# Reshaping a minibinder against YtxJ

An asparagine stands out on a helix of the target, a polar side chain beside a hydrophobic isoleucine and methionine, with loops supplying most of the remaining site. The target is the bacillithiol system redox-active protein YtxJ from Flavobacteriales, and the binder is a helical miniprotein of 65 residues.

Target sequence: MIWNDFKEEAQLNELIDRSSDEFICIFKHSARCNISTMVKSRLESSSDEKIQSQPIFLINVLKNRAISDQVASTFNLVHESPQLLVVKNRELIHHSAHTGITVEGLKQALTNNS

Starting binder: QMARVMRLFYEYYRRNVPDGEAAFARLLRSMSARELYFHFLQYRRQHPGLSDEEAVRGHAEEILQ

Modelled complex:
């Protein structure tokens, strides 16, 4: 699993620009939330090569709530934790929250929008 | 028992969360009541000595972060 830190506000515009060439995955995580920890572990435990090789930009919502709120306003979403977003061609093409975040849902987003 | 805990979650959201009824409806669309109850039982186990109302409050506060 390739986790990249998303901890600077300037990263959002960079990631949106990069989404023209690749899928950009953003995951909101709270280490104090047992739901968030279980979901993070679910993704890490996948044997799917596409999932395991996909960089995911992790927002620590306990430390960087402002970045999570910036993402929420940019894509017209309500903030949730955990929350998964997939961006391609500057558009939000998938989002899910809580136990609705699944390996299959992420895999379909990365497959059906290629 | 699940029904009572779900009522406690509903009342917490309604009283303490902006647009709390809509927020709780969104939560239950993103996870089932059974999954919320399962994770509530895990939270209560990790925080022994809390009443169900106290455990619902603490768990909901972690979810809303």
């Amino acid at each position: 699993m390739i986790w990249n830190d998303f901890k600077e506000e300037a990263q959002l515009n960079e990631l949106i620009d990069r989404s023209s060439d690749e899928f950009i995955c953003i995951f909101k995580h709270s280490a104090r939330c047992n739901i968030s920890t279980m979901v993070k572990s679910r993704l890490e435990s996948s044997s799917d090569e596409k999932i395991q090789s996909q960089p995911i930009f992790l927002i620590n919502v306990l430390k960087n709530r402002a970045i999570s709120d910036q993402v929420a306003s940019t894509f017209n979403l309500v903030h949730e934790s955990p929350q998964l977003l997939v961006v391609k061609n500057r558009e939000l093409i998938h989002h899910s929250a809580h136990t609705g975040i699944t390996v299959e849902g992420l895999k379909q987003a990365l497959t059906n929008n290629s | 028992q699940m029904a009572r805990v779900m009522r406690l979650f509903y009342e917490y959201y309604r009283r303490n969360v902006p647009d709390g009824e809509a927020a709780f409806a969104r939560l239950l669309r993103s996870m089932s009541a059974r999954e919320l109850y399962f994770h509530f039982l895990q939270y209560r186990r990790q925080h022994p000595g809390l009443s169900d109302e106290e455990a619902v409050r603490g768990h909901a506060e972690e979810i809303l972060q």

All structures are predicted, and each outcome comes from comparing computed interface scores rather than from measurement. Each candidate is made from the best design so far, called the reference, and is judged against it.

## 1. What does valine in place of the binder's Ser30 do?

Predicted affinity falls sharply. Serine rests against the target's Ala97 and His98 and hydrogen-bonds to His98, while its backbone pairs with that of Gly100. With valine the binder cannot be placed reliably, perhaps because a branched, nonpolar side chain suits this close approach poorly.

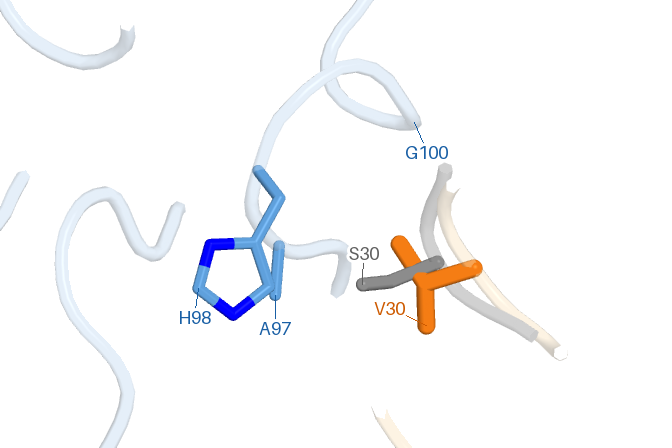
Valine (orange) in place of binder Ser30 (gray), with target Ala97, His98 and Gly100 (blue). Here and below, any dashes link polar atoms that lie close in one sampled model; the description keeps to bonds found in a majority of the models.

## 2. What about valine in place of Leu27, glutamine in place of Glu35 and serine in place of Gln65?

This candidate is inferior by the score. Val27 still touches target His98, and Gln35 keeps the hydrogen bond to target Thr99 but not the packing. Ser65 trades contacts with target Leu62 and Arg65 for a hydrogen bond to target Ser30. Binder His59 also loses its bond to target Asn34, and no single substitution can be blamed.

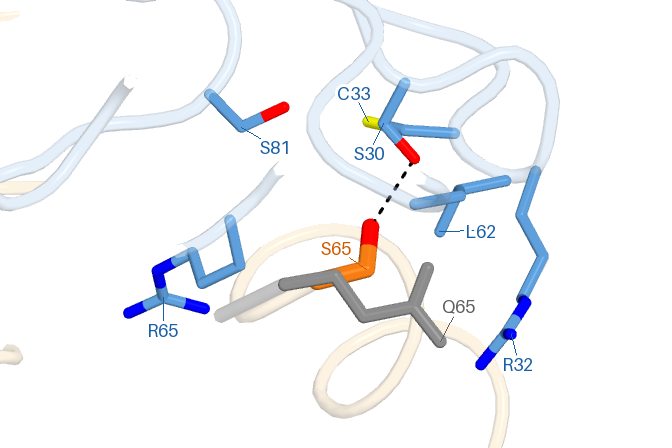
Serine in place of Gln65, near target Ser30, Leu62 and Arg65.

## 3. How does glycine in place of Glu35 fare?

It is predicted to weaken binding. Glutamate lies against target Thr99 and hydrogen-bonds to it, whereas glycine makes no lasting contact. Glycine may also loosen the binder's third helix.

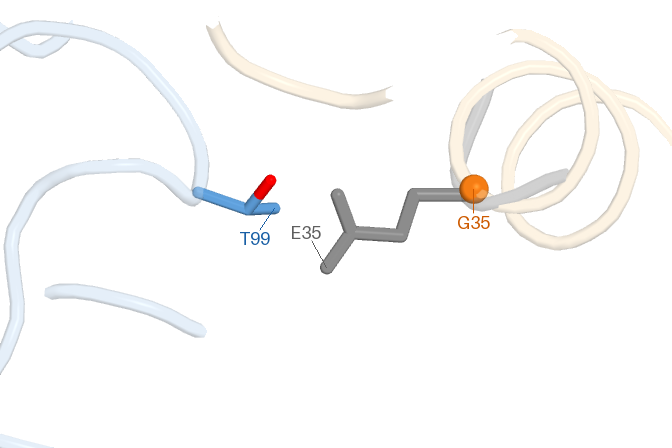
Glycine in place of Glu35, beside target Thr99.

## 4. Does leucine in place of Ile63 matter?

Predicted affinity is lower. Either side chain meets target Ile35 from the fourth helix, but binder His39 and His59 lose their hydrogen bonds to target Asn34, while binder Gln46 gains one. The altered branching may shift how the helices sit.

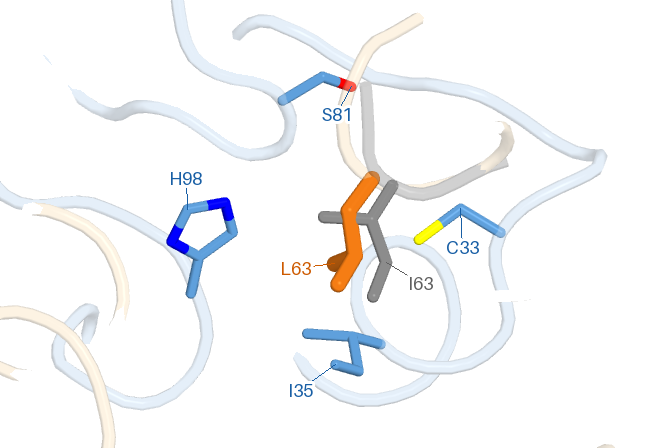
Leucine in place of Ile63, with target Cys33, Ile35, Ser81 and His98.

## 5. What happens with aspartate in place of the binder's Ser30?

Predicted affinity falls. Aspartate preserves serine's contacts and adds a backbone hydrogen bond to target Thr99, but it brings a negative charge near target Glu80. Repulsion plausibly outweighs the added bond.

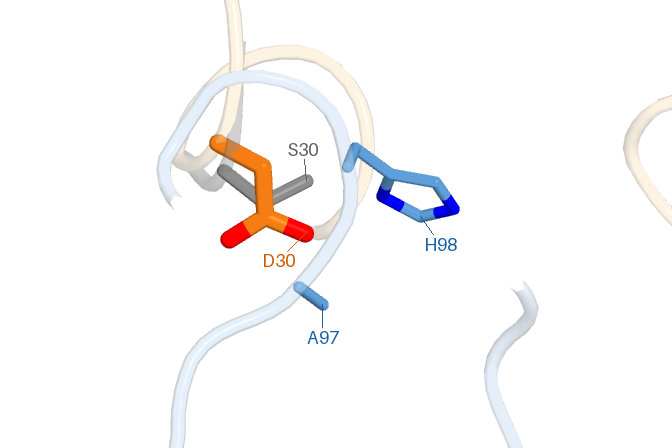
Aspartate in place of binder Ser30, with target Ala97 and His98.

## 6. How do lysine in place of Arg26, serine in place of Gln42 and phenylalanine in place of His59 combine?

They are predicted to weaken binding greatly. In the reference, Arg26 forms a salt bridge with target Glu80, Gln42 grazes target Asn34, and His59 hydrogen-bonds to that asparagine. No dependable complex emerges for the candidate, so the decisive loss is unknown.

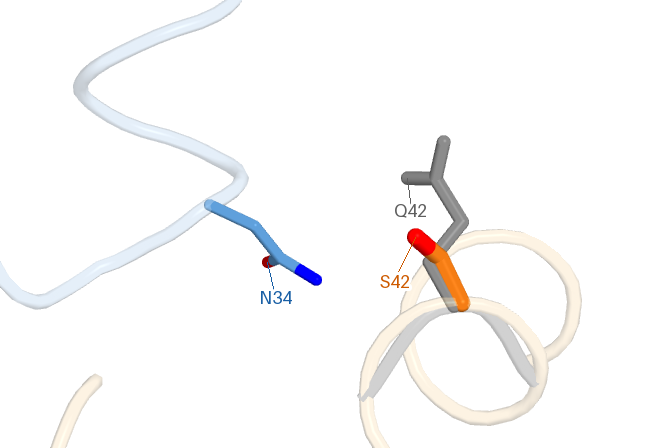
Serine in place of Gln42, overlaid on the reference pose near target Asn34.

## 7. What comes of asparagine in place of His59?

The result is inferior by the score. Histidine's hydrogen bond to target Asn34 disappears, and asparagine finds no steady partner. Although polar, it is probably too short to bridge the gap from the fourth helix.

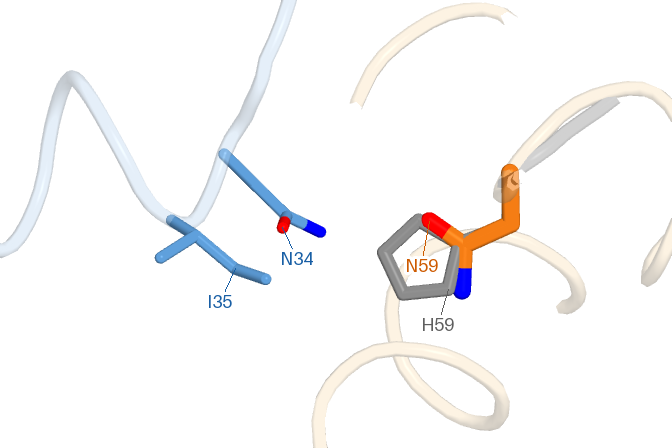
Asparagine in place of His59, with target Asn34 and Ile35.

## 8. What follows from serine in place of Arg26, alanine in place of Gln42 and threonine in place of Tyr43?

Predicted affinity is far lower, and the binder's position becomes uncertain. Gln42 and Tyr43 only brush target Asn34 in the reference, so suspicion falls on losing Arg26's hold on target Val78 and Glu80, though that change is not isolated.

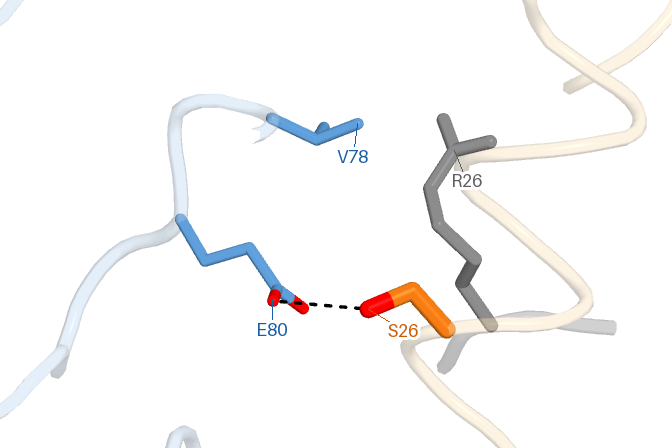
Serine in place of Arg26, with target Val78 and Glu80.

## 9. What does isoleucine in place of Gln65 do?

Predicted affinity rises, and this candidate becomes the reference. The binder's terminal residue gives up a backbone hydrogen bond to target Arg65, keeps its contacts with target Leu62 and His79, and now leans on target Arg32. Nonpolar contact with the arginine's long stem may explain the gain.

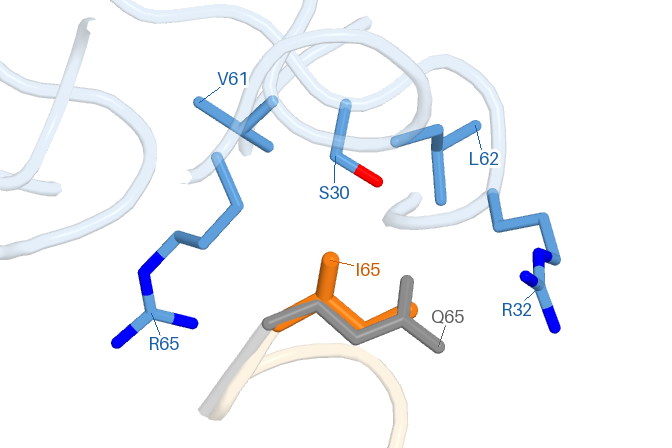
Isoleucine in place of Gln65, near target Arg32, Leu62 and Arg65.

## 10. How does phenylalanine in place of His39 fare?

It is predicted to strengthen binding and is carried forward. Histidine's backbone hydrogen bond to target Asn34 goes, but packing extends from target Ile35 and Met38 to Asn34 and Thr99, and binder Gln46 gains a bond to Asn34. A larger, nonpolar ring seems to suit this hydrophobic patch.

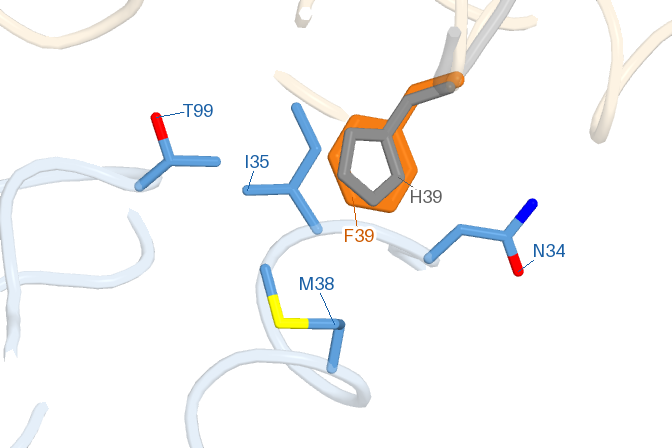
Phenylalanine in place of His39, with target Asn34, Ile35, Met38 and Thr99.

## 11. What about tyrosine in place of both Arg26 and Gln42, with lysine in place of Glu62?

This candidate is far inferior by the score. The original residues lie against target Val78, Asn34 and Arg32 respectively, and their replacements yield no trustworthy arrangement. Losing the salt bridge to target Glu80 and setting lysine near an arginine could both contribute.

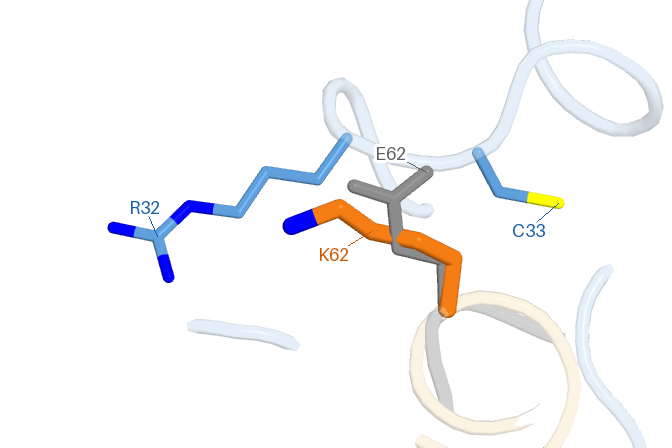
Lysine in place of Glu62, with target Arg32 and Cys33.

## 12. Does glutamine in place of Leu41 matter?

Predicted affinity is essentially unchanged, so the reference keeps leucine. Neither residue engages the target steadily from this third-helix position. Neighbouring Gln42 gains a hydrogen bond to target Asn34, without evident benefit.

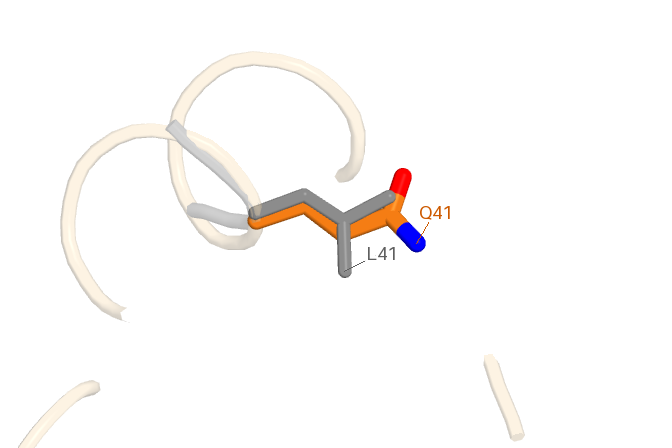
Glutamine in place of Leu41, with no target residue near enough to draw.

## 13. How do tyrosine in place of both Arg4 and His59, and aspartate in place of Ile65, combine?

Predicted affinity is higher, and all three enter the reference. His59 by now only rests on target Ile35, whereas Tyr59 also lies against target Asn34 and hydrogen-bonds to it. Asp65 turns the contact with target Arg32 into a salt bridge and adds a hydrogen bond to target Ser30. Position 4 makes no steady contact before or after.

Elsewhere, target Asn34 exchanges its bond with binder Gln46 for bonds with Phe39 and Gln42. This candidate alone cannot apportion the credit.

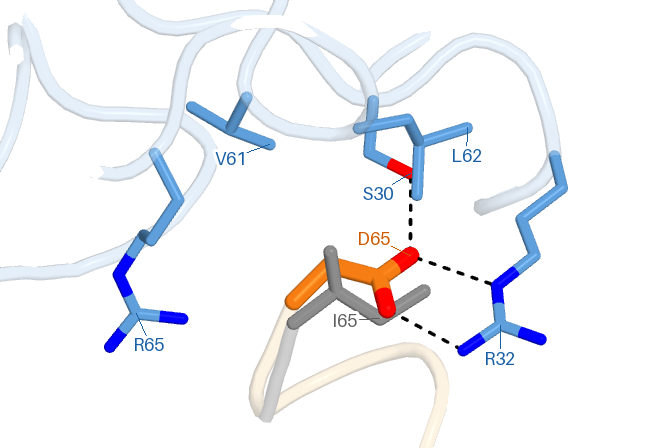
Aspartate in place of Ile65, near target Ser30, Arg32 and Leu62.

## 14. What happens with alanine in place of Asp65?

Predicted affinity falls. The backbone bond to target His79 survives, but the salt bridge to Arg32, the hydrogen bond to Ser30 and the contact with Leu62, all on the target, vanish. This suggests that the aspartate side chain contributes in its own right.

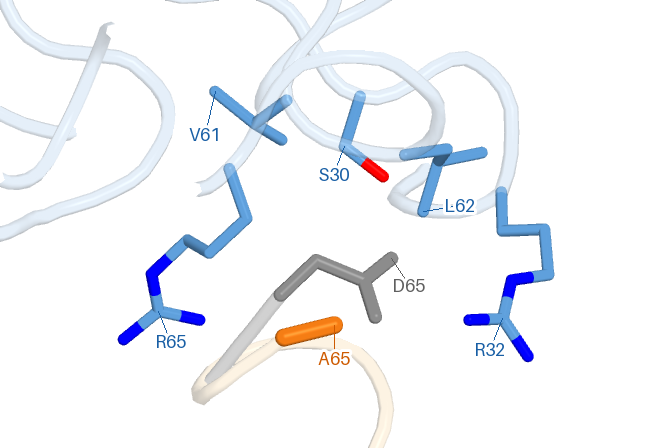
Alanine in place of Asp65, near target Ser30, Arg32 and Leu62.

## 15. What comes of glutamine in place of Met31?

It is predicted to weaken binding severely. Methionine reaches from a binder loop to nestle among target Ile35, His98 and Thr99, and with glutamine no reliable placement is found. The two are similar in length, so the position probably needs hydrophobic character.

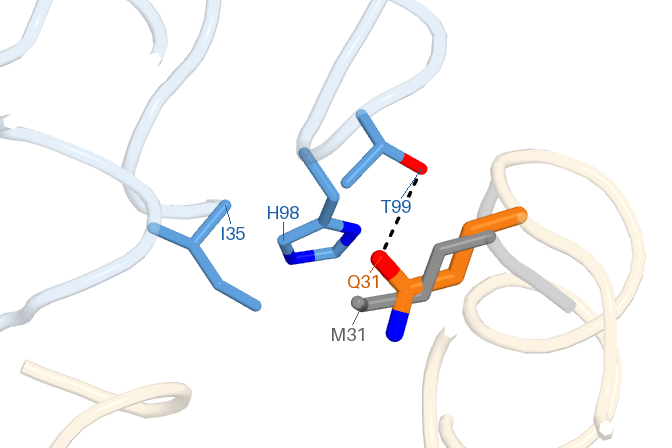
Glutamine in place of Met31, with target Ile35, His98 and Thr99.

## 16. What follows from tyrosine in place of Phe39, alanine in place of Leu64 and asparagine in place of Asp65?

Predicted affinity is much lower. Tyr39 retains phenylalanine's contacts and position 64 stays peripheral, but neutral Asn65 loses the salt bridge and hydrogen bonds and merely skims the target. Binder Tyr59 and Ile63 also slip off target Ile35. Each substitution's share is unresolved.

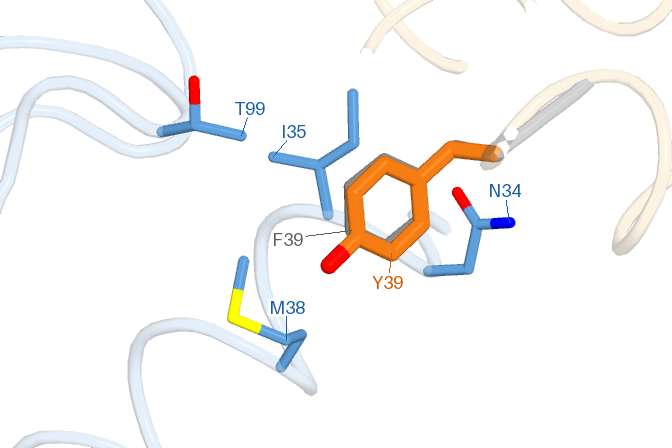
Tyrosine in place of Phe39, with target Asn34, Ile35, Met38 and Thr99.

## 17. What does valine in place of Tyr59 do?

The candidate is inferior by the score. Tyrosine engages target Asn34 and Ile35, while valine appears too short to reach either. Binder Gln46 regains its bond to Asn34, and binder Arg26 its salt bridge to target Glu80, but these evidently do not compensate.

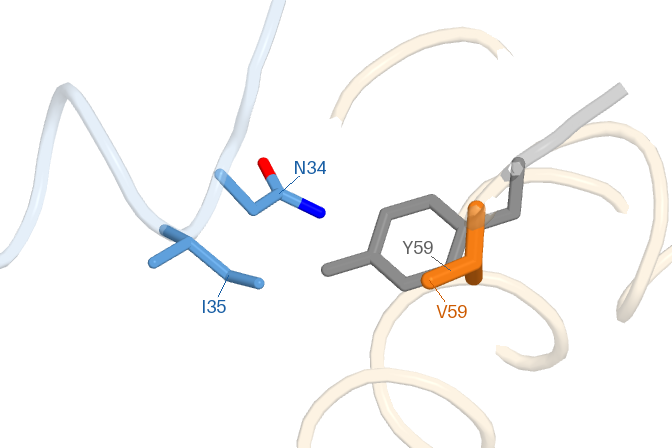
Valine in place of Tyr59, with target Asn34 and Ile35.

## 18. What about alanine in place of the binder's Ser30, arginine in place of Glu35 and lysine in place of Phe39?

Predicted affinity falls steeply, leaving no credible model of the complex. Alanine lacks serine's hydroxyl beside target His98, arginine reverses the charge beside target Thr99, and lysine brings charge to a hydrophobic patch. Any of these could be costly.

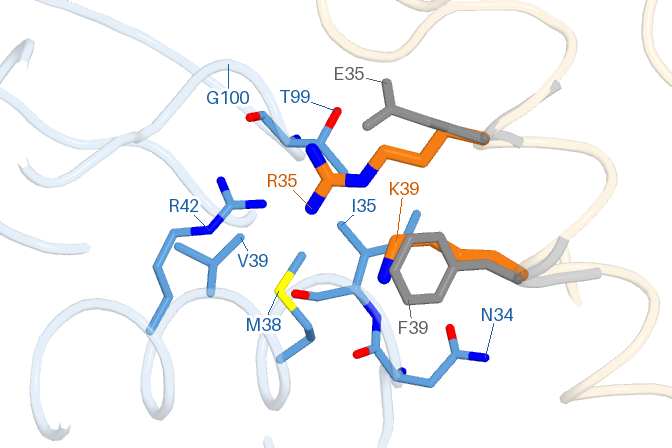
Lysine in place of Phe39 and arginine in place of Glu35, overlaid on the reference pose near target Ile35, Met38, Arg42 and Thr99.

## 19. How do isoleucine in place of Arg26, valine in place of Leu27 and lysine in place of Glu35 combine?

Together they are far inferior by the score. In the reference, Arg26 meets target Val78 and Glu80, Leu27 meets target His98, and Glu35 bonds to target Thr99. Lysine might be repelled by target Arg42, but the candidate's placement is too uncertain to tell.

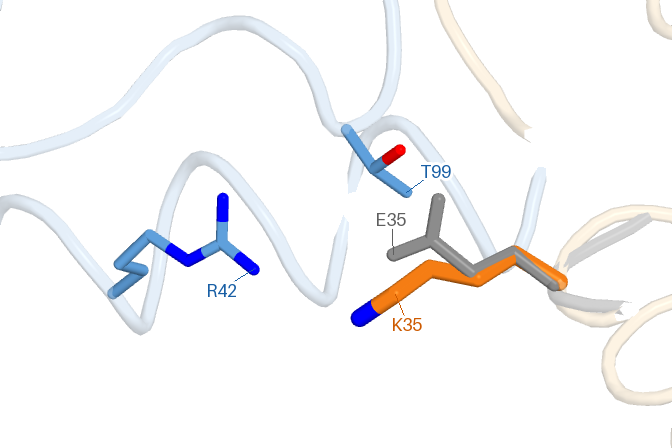
Lysine in place of Glu35, overlaid on the reference pose near target Arg42 and Thr99.

## What does this target want from a binder?

The best design overall is candidate 13, whose predicted affinity is far higher than that of the start. It carries Tyr4, Phe39, Tyr59 and Asp65.

Final binder: QMAYVMRLFYEYYRRNVPDGEAAFARLLRSMSARELYFFFLQYRRQHPGLSDEEAVRGYAEEILD

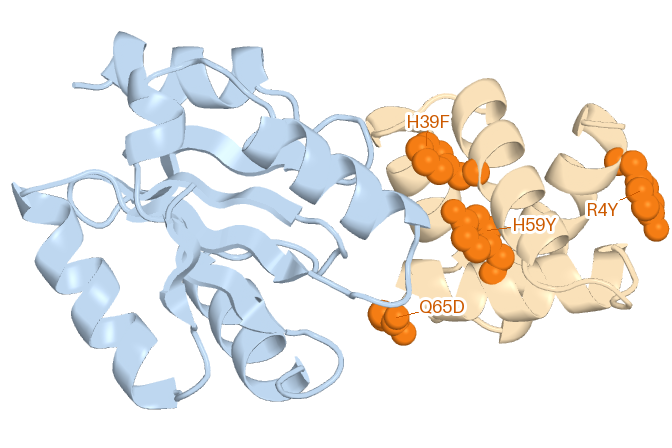
The final complex, with the target pale blue, the binder pale orange and side chains that differ from the start as orange spheres.

The predictions favor hydrophobic cover around target Ile35, supplied by binder Met31, Phe39 and Ile63. At binder position 59 they favor a large side chain able to hydrogen-bond, such as tyrosine, which reaches target Asn34 as well. At the binder's terminus they favor aspartate, paired with target Arg32 and Ser30. Along the target's stretch from Ala97 to Gly100, they favor keeping the binder's small, polar Ser30 and its hydrogen-bonding Glu35. Binder Arg26 also looks worth keeping, although it is only ever changed alongside other residues.

The predictions disfavor valine or aspartate at binder position 30, polar glutamine at 31, glycine at 35, short side chains at 59 and alanine at 65. Even leucine at 63 lowers predicted affinity, which suggests that shape matters here as well as hydrophobicity.